The binder covered a patch of a carph-isopro domain-containing protein from an unclassified Bradyrhizobium, where a loop near the N terminus, the helix that follows it and a second loop present nonpolar side chains among acidic ones.

Target sequence: MVQTSVPDMITSDSLIDALGGTKFVAAKLGVSPSTVSCWRERGIPSARWLAIVELASELGVEGVTLDALARLGGRA

Starting binder, a 126-residue nanobody (VHH): QVQLQESGGGLVQAGGSLRLSCAASGGTISRYNMAWFRQAPGKAREFAAGIAAFNGSTDYEDSVKGRFTISRDNAKNTMYLQMNSLKPEDTAVYYCAAFLSILTTGLGREERYKYWGKGTQVTVSS

All structures and outcomes described here were computational predictions, not laboratory measurements. Residues were numbered sequentially along each chain, without an antibody numbering scheme. Each mutant was made from, and compared with, the best design up to that point, termed the incumbent.

In the starting model, binder residues 100 to 103 of CDR3 ran along the target loop from V61 to V64, while R31 of CDR1 and F54 of CDR2 met the target helix around A18.

The first mutant, L100N, replaced a CDR3 leucine that rested against target V61 and shared a main-chain hydrogen bond with target E62. The variant was predicted to be affinity-lowering and was set aside. No reliable binding pose emerged. The short, polar asparagine probably could not supply the nonpolar surface that leucine had offered V61.

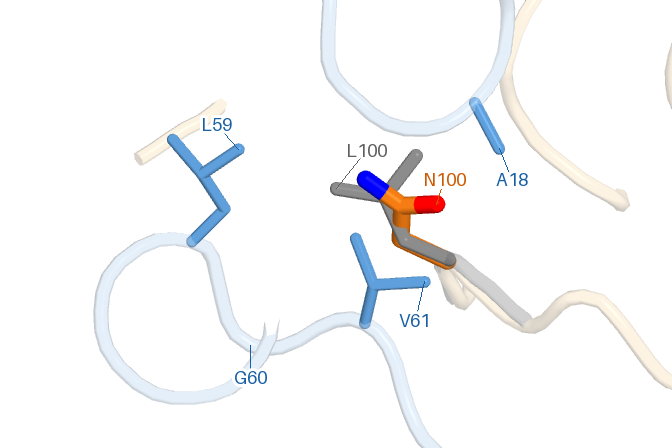
L100N beside target A18, L59, G60 and V61, with the old side chain in gray, the new one in orange and target residues in blue. These views use one predicted model apiece and draw its polar contacts as dashes; some don't hold up in repeat predictions, and the text doesn't count them.

I102M/L103E altered adjacent CDR3 residues: I102 nestled among target I10, L15, G63 and V64 and bonded to the E62 backbone, while L103 lay against G63. As modeled, the pair appeared to impair binding. The complex could not be placed with confidence. A poorer fit of the flexible methionine, or repulsion between the new glutamate and target E62, may have been responsible.

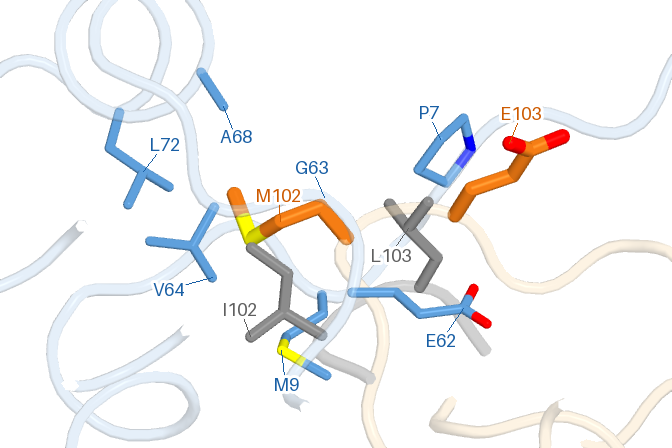
I102M/L103E with target residues including P7, M9, E62, G63 and V64.

S57R/L103D changed a CDR2 serine with no stable target contact, together with the leucine beside target G63. After these mutations, the binder showed predicted parity in affinity with the incumbent, which was retained. R57 formed a salt bridge with target D8 and binder F54 reached target D17, but D103 made no lasting contact and binder I102 lost target L15. The gains and losses may have canceled.

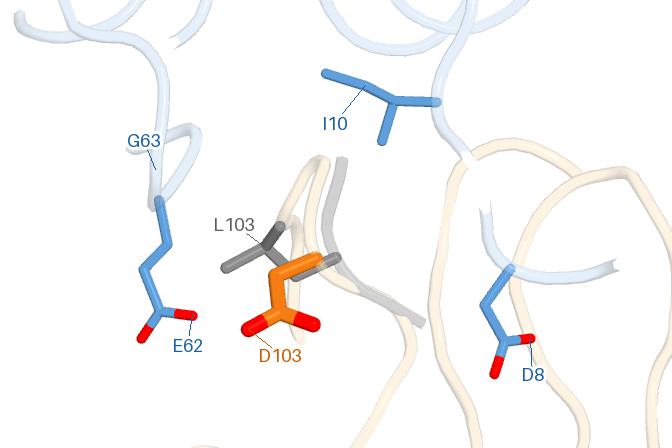
L103D with target D8, I10, E62 and G63.

L100R/T104N replaced the leucine against target V61 and a CDR3 threonine that only grazed target D8. Given these mutations, the variant was expected to surpass the incumbent in binding, and it took its place. R100 preserved the V61 contact and the main-chain bond to E62, and added a hydrogen bond to the backbone of target A18; N104 had no persistent partner. Binder F54 moved from target S14 to D17, and L103 left target G63. Unlike asparagine at position 100, arginine plausibly combined a nonpolar stem with a far-reaching donor, although its effect was not separated from that of T104N.

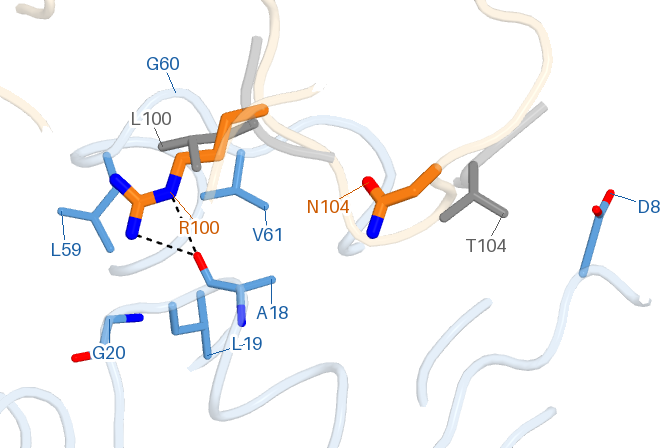
L100R/T104N with target residues including D8, A18, L19 and V61.

N104I put a branched, nonpolar side chain in place of the new asparagine, which had no regular contact with the target. Judged against the incumbent, it conferred diminished predicted binding. No dependable pose was obtained, and the contacts did not explain the loss.

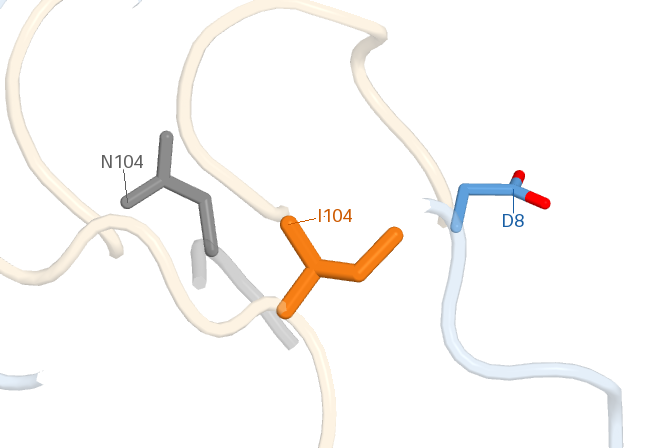
N104I with target D8.

T105E replaced a CDR3 threonine that, in the incumbent, both touched and hydrogen-bonded to target D8. The mutant was classed by prediction as affinity-lowering. E105 merely brushed target P7, with the D8 interaction gone. Exchanging a hydroxyl donor for a carboxylate beside an aspartate probably turned attraction into repulsion.

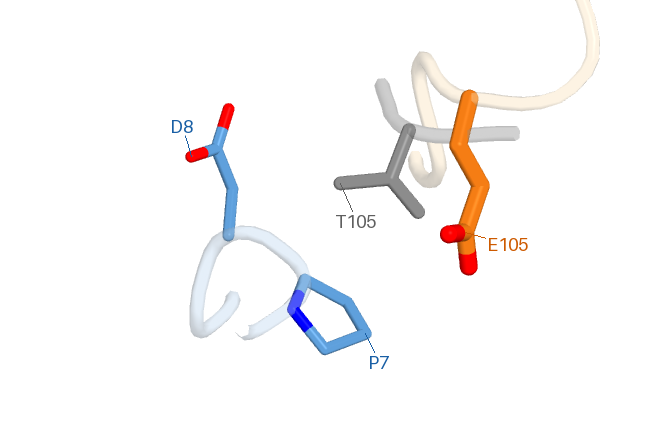
T105E with target P7 and D8.

F99Y added a hydroxyl to a CDR3 phenylalanine in marginal contact with target E62. In the model, it appeared to impair binding severely. The binder was left without a credible pose. So faint an original contact did not account for this, and the hydroxyl may instead have disturbed packing at the base of CDR3.

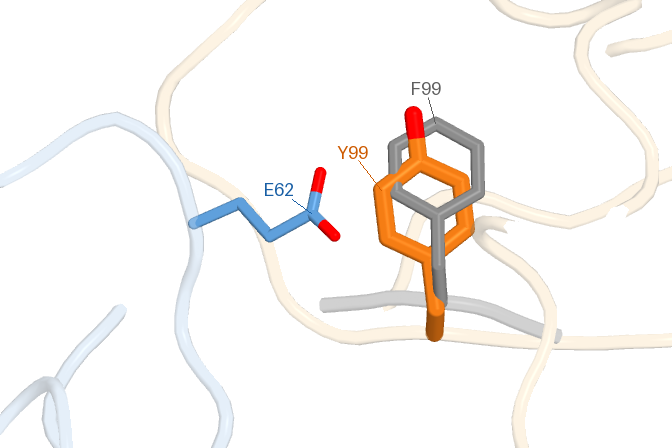
F99Y with target E62.

T105S removed a methyl group from the threonine bonded to target D8 while keeping its hydroxyl. After this mutation, the binder showed a predicted loss in affinity relative to the incumbent. Its position on the target became uncertain. The methyl group may have contributed packing or helped to orient the loop.

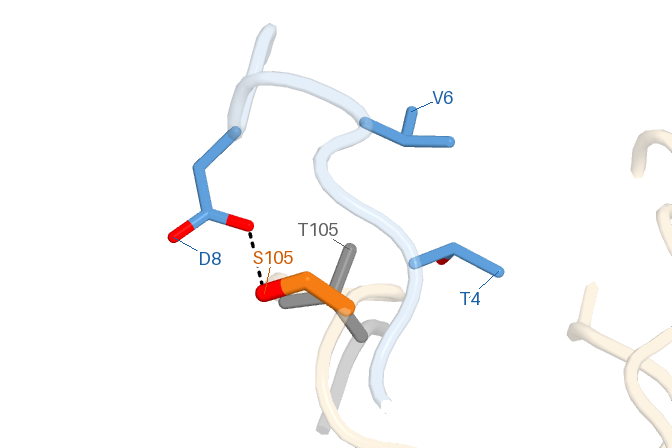
T105S with target T4, V6 and D8.

S30R/T105S combined the same change beside target D8 with replacement of a CDR1 serine that had no consistent target contact. Given both, the variant was expected to equal the incumbent in binding, and it was not adopted. The main chains of binder S105 and N104 hydrogen-bonded to D8, whereas R30 found no stable partner. Comparison with T105S alone suggested that R30 offset the loss, perhaps through long-range attraction to the acidic surface.

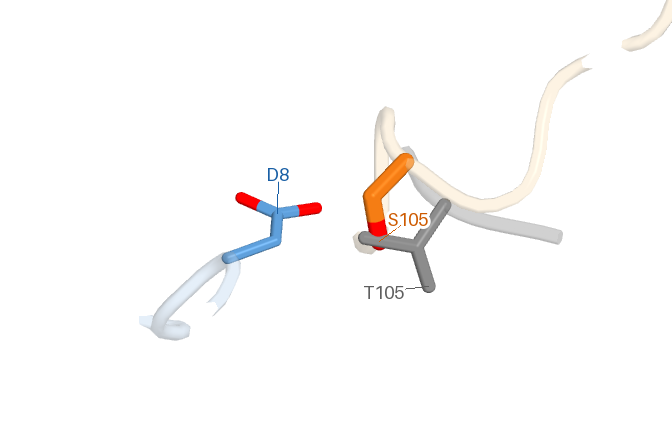
T105S with target D8.

S30R/F99V paired that CDR1 mutation with a smaller residue in place of the phenylalanine that skimmed target E62. Judged against the incumbent, it conferred improved predicted binding, and both mutations were carried forward. R30 and V99 only grazed target D17 and E62, respectively, but the pose shifted. Binder F54 left target D17 and A18 for D8, M9 and I10, and binder S101 lost its hydrogen bond to the E62 backbone. The reseating may have underlain the gain, which could not be assigned to either mutation alone.

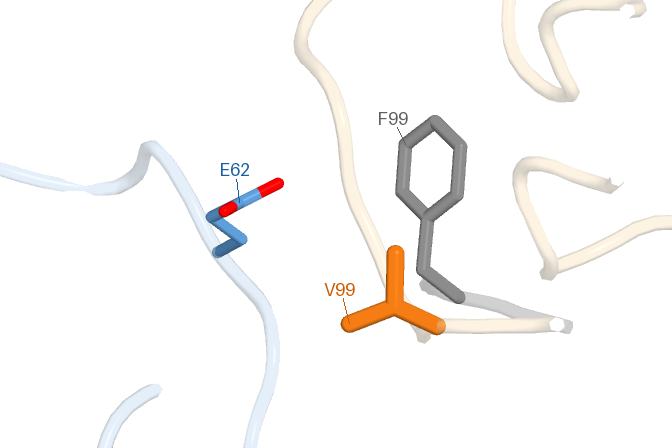
F99V with target E62.

T28P replaced a CDR1 threonine that made no sustained contact with the target. The variant was computed to be affinity-enhancing and became the incumbent. P28 did not engage the target either, so contacts offered no explanation. Proline restricts the backbone and may have steadied CDR1 in a suitable conformation.

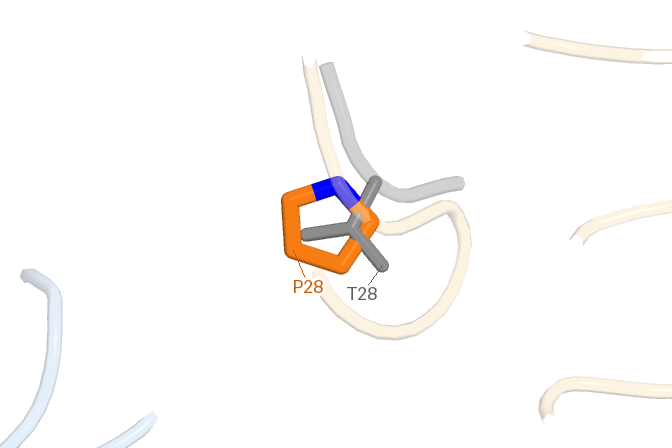
T28P, with no target residue near enough to be drawn.

L103K/T105S altered a leucine that now lay against target E62 and G63 and a threonine that now rested on target P7. When modeled, the combination appeared to impair binding greatly. No trustworthy pose remained. Lysine evidently did not rescue the interface despite the nearby acidic groups, but T105S had been unfavorable alone in an earlier design and may have shared responsibility.

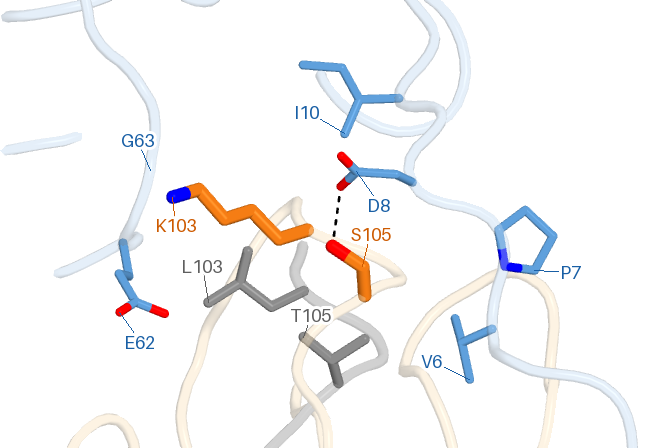
L103K/T105S with target residues including P7, D8, E62 and G63.

L103V shortened the same leucine against target E62 and G63, with no accompanying mutation. The binder then showed a computed loss in affinity relative to the incumbent. V103 still touched E62 but no longer reached G63. Leucine's length probably mattered in this pose, although earlier double mutants had absorbed loss of the G63 contact.

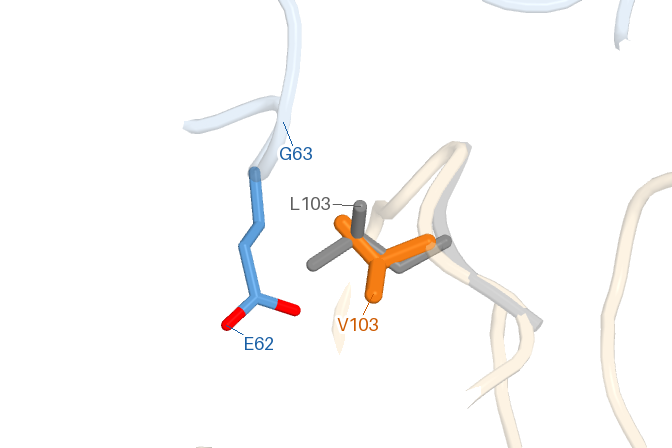
L103V with target E62 and G63.

R31H/R112S removed two binder arginines: R31 hydrogen-bonded to the backbone of target D17 and G20 and lay over G20, while R112 of CDR3 formed a salt bridge with target E62. The variant was expected to fall far short of the incumbent in binding. H31 touched D17 and A18 without those hydrogen bonds, and S112 offered E62 only a neutral hydrogen bond. Lost reach and charge at either site were likely causes.

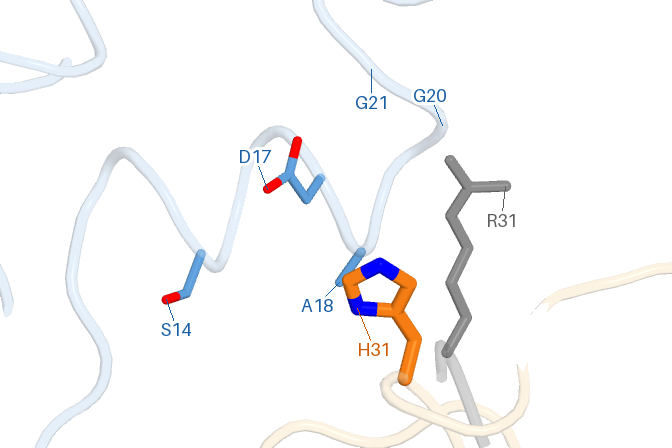
R31H with target S14, D17, A18, G20 and G21.

A53S added a hydroxyl to a CDR2 alanine that lacked any regular target contact. Compared with the incumbent, it conferred weaker predicted binding. S53 was likewise unengaged, leaving the result unexplained by contacts; an indirect effect on the neighboring binder F54 was one possibility.

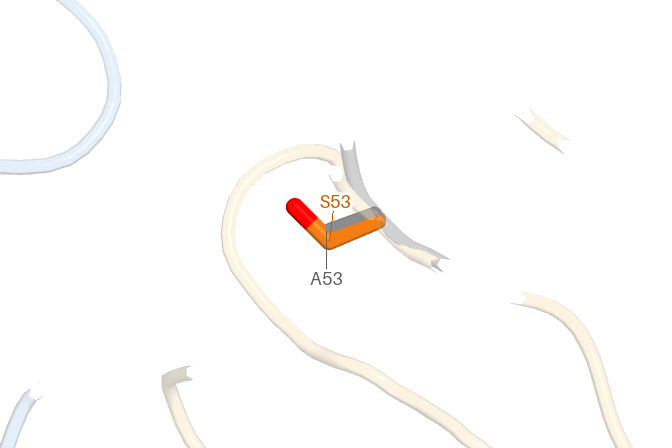
A53S, with no target residue within drawing distance.

S101T added a methyl group to the CDR3 serine that sat against target E62 and hydrogen-bonded to it. The mutant was predicted to be strongly affinity-lowering. It yielded no well-defined complex. Because the hydroxyl was retained, the likely difficulty was a branched side chain where CDR3 ran close to the target loop.

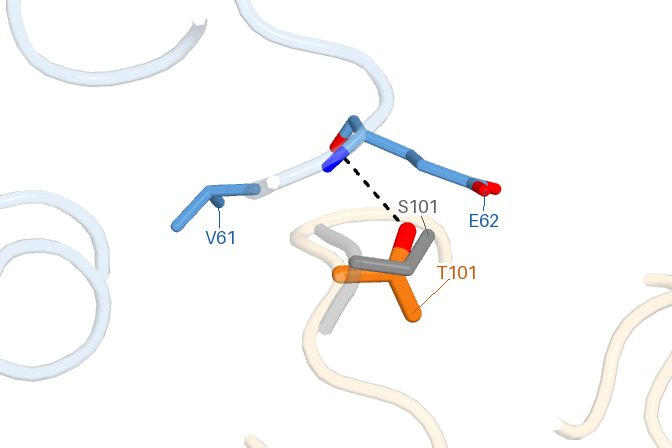
S101T with target V61 and E62.

R100L/N104T restored two starting residues, replacing the arginine that engaged target A18, V61 and E62 and the asparagine that now lay against target P7. The modeled reversion appeared to impair binding markedly. L100 kept the V61 and E62 contacts but lacked the bond to A18, and T104 only brushed P7 and D8. Binder F54 slid from target D8 and M9 back to S14 and A18. This supported the value of the R100/N104 pair, possibly in holding the shifted pose, again without separating its members.

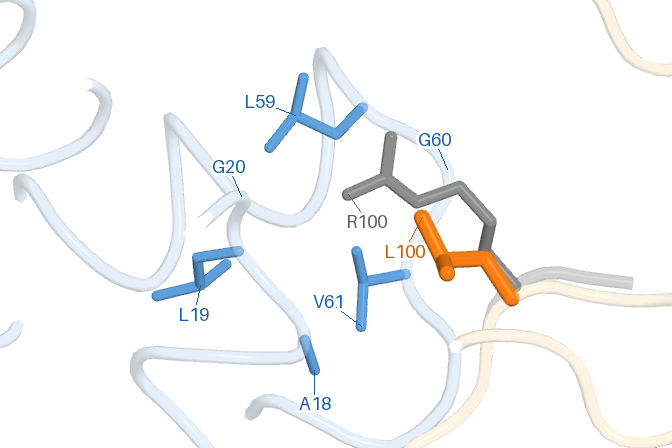
R100L with target residues including A18, L19, G20 and V61.

F54G/N104F removed the CDR2 ring lying across target D8, M9 and I10 and substituted phenylalanine for the asparagine beside target P7. Given these changes, predicted binding fell well below that of the incumbent. No convincing pose was found. Lost aromatic packing, a more flexible CDR2 or crowding at position 104 could each have contributed.

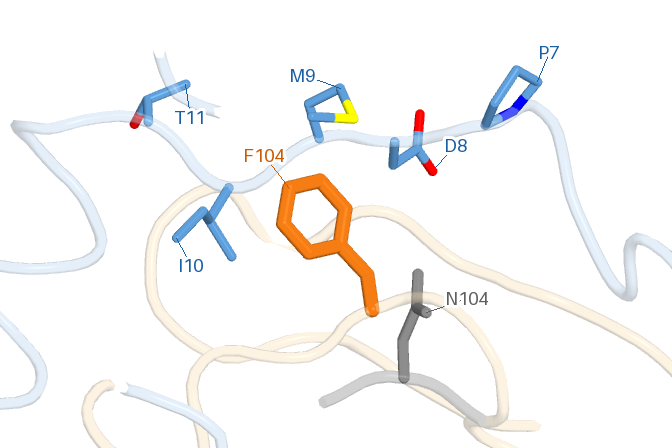
N104F with target P7, D8, M9, I10 and T11.

The best design overall carried T28P/S30R/F99V/L100R/T104N. It was predicted to bind far better than the starting nanobody, with moderate confidence in the modeled interface.

Final sequence: QVQLQESGGGLVQAGGSLRLSCAASGGPIRRYNMAWFRQAPGKAREFAAGIAAFNGSTDYEDSVKGRFTISRDNAKNTMYLQMNSLKPEDTAVYYCAAVRSILNTGLGREERYKYWGKGTQVTVSS

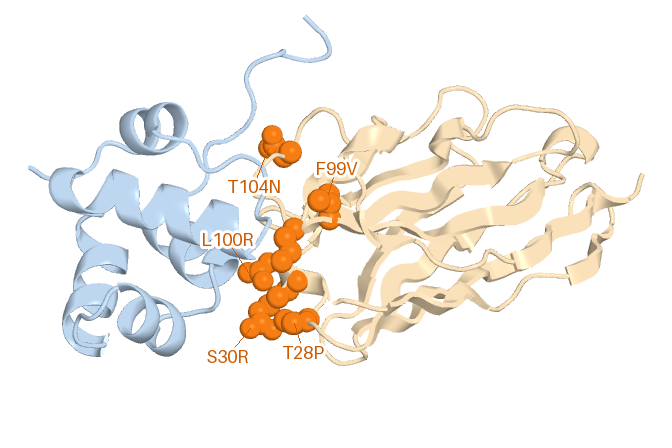
The whole final complex, with the target in pale blue, the binder in pale orange and side chains that differ from the start as orange spheres.

Taken together, the predictions favored a binder whose CDR3 paired with the backbone of target E62 through positions 100 and 102, and met that residue with a small hydroxyl at 101 and arginine at 112. Nonpolar contact came from I102 among target I10, L15, G63 and V64, from a full-length leucine at 103, and from the F54 ring over target D8 to I10. Long hydrogen-bond donors, R31 and R100, reached the target backbone at the end of the helix, while N104 and T105 lay beside target P7. Support for F54, I102, R31 and R112 rested on contacts and double mutants only. At the binder's periphery, the predictions favored proline at 28 and arginine at 30 together with valine at 99.

They disfavored asparagine at binder position 100, threonine at 101, valine at 103, bulky nonpolar residues at 104, glutamate or an uncompensated serine at 105, tyrosine at 99, serine at 53, and the joint loss of the arginines at 31 and 112.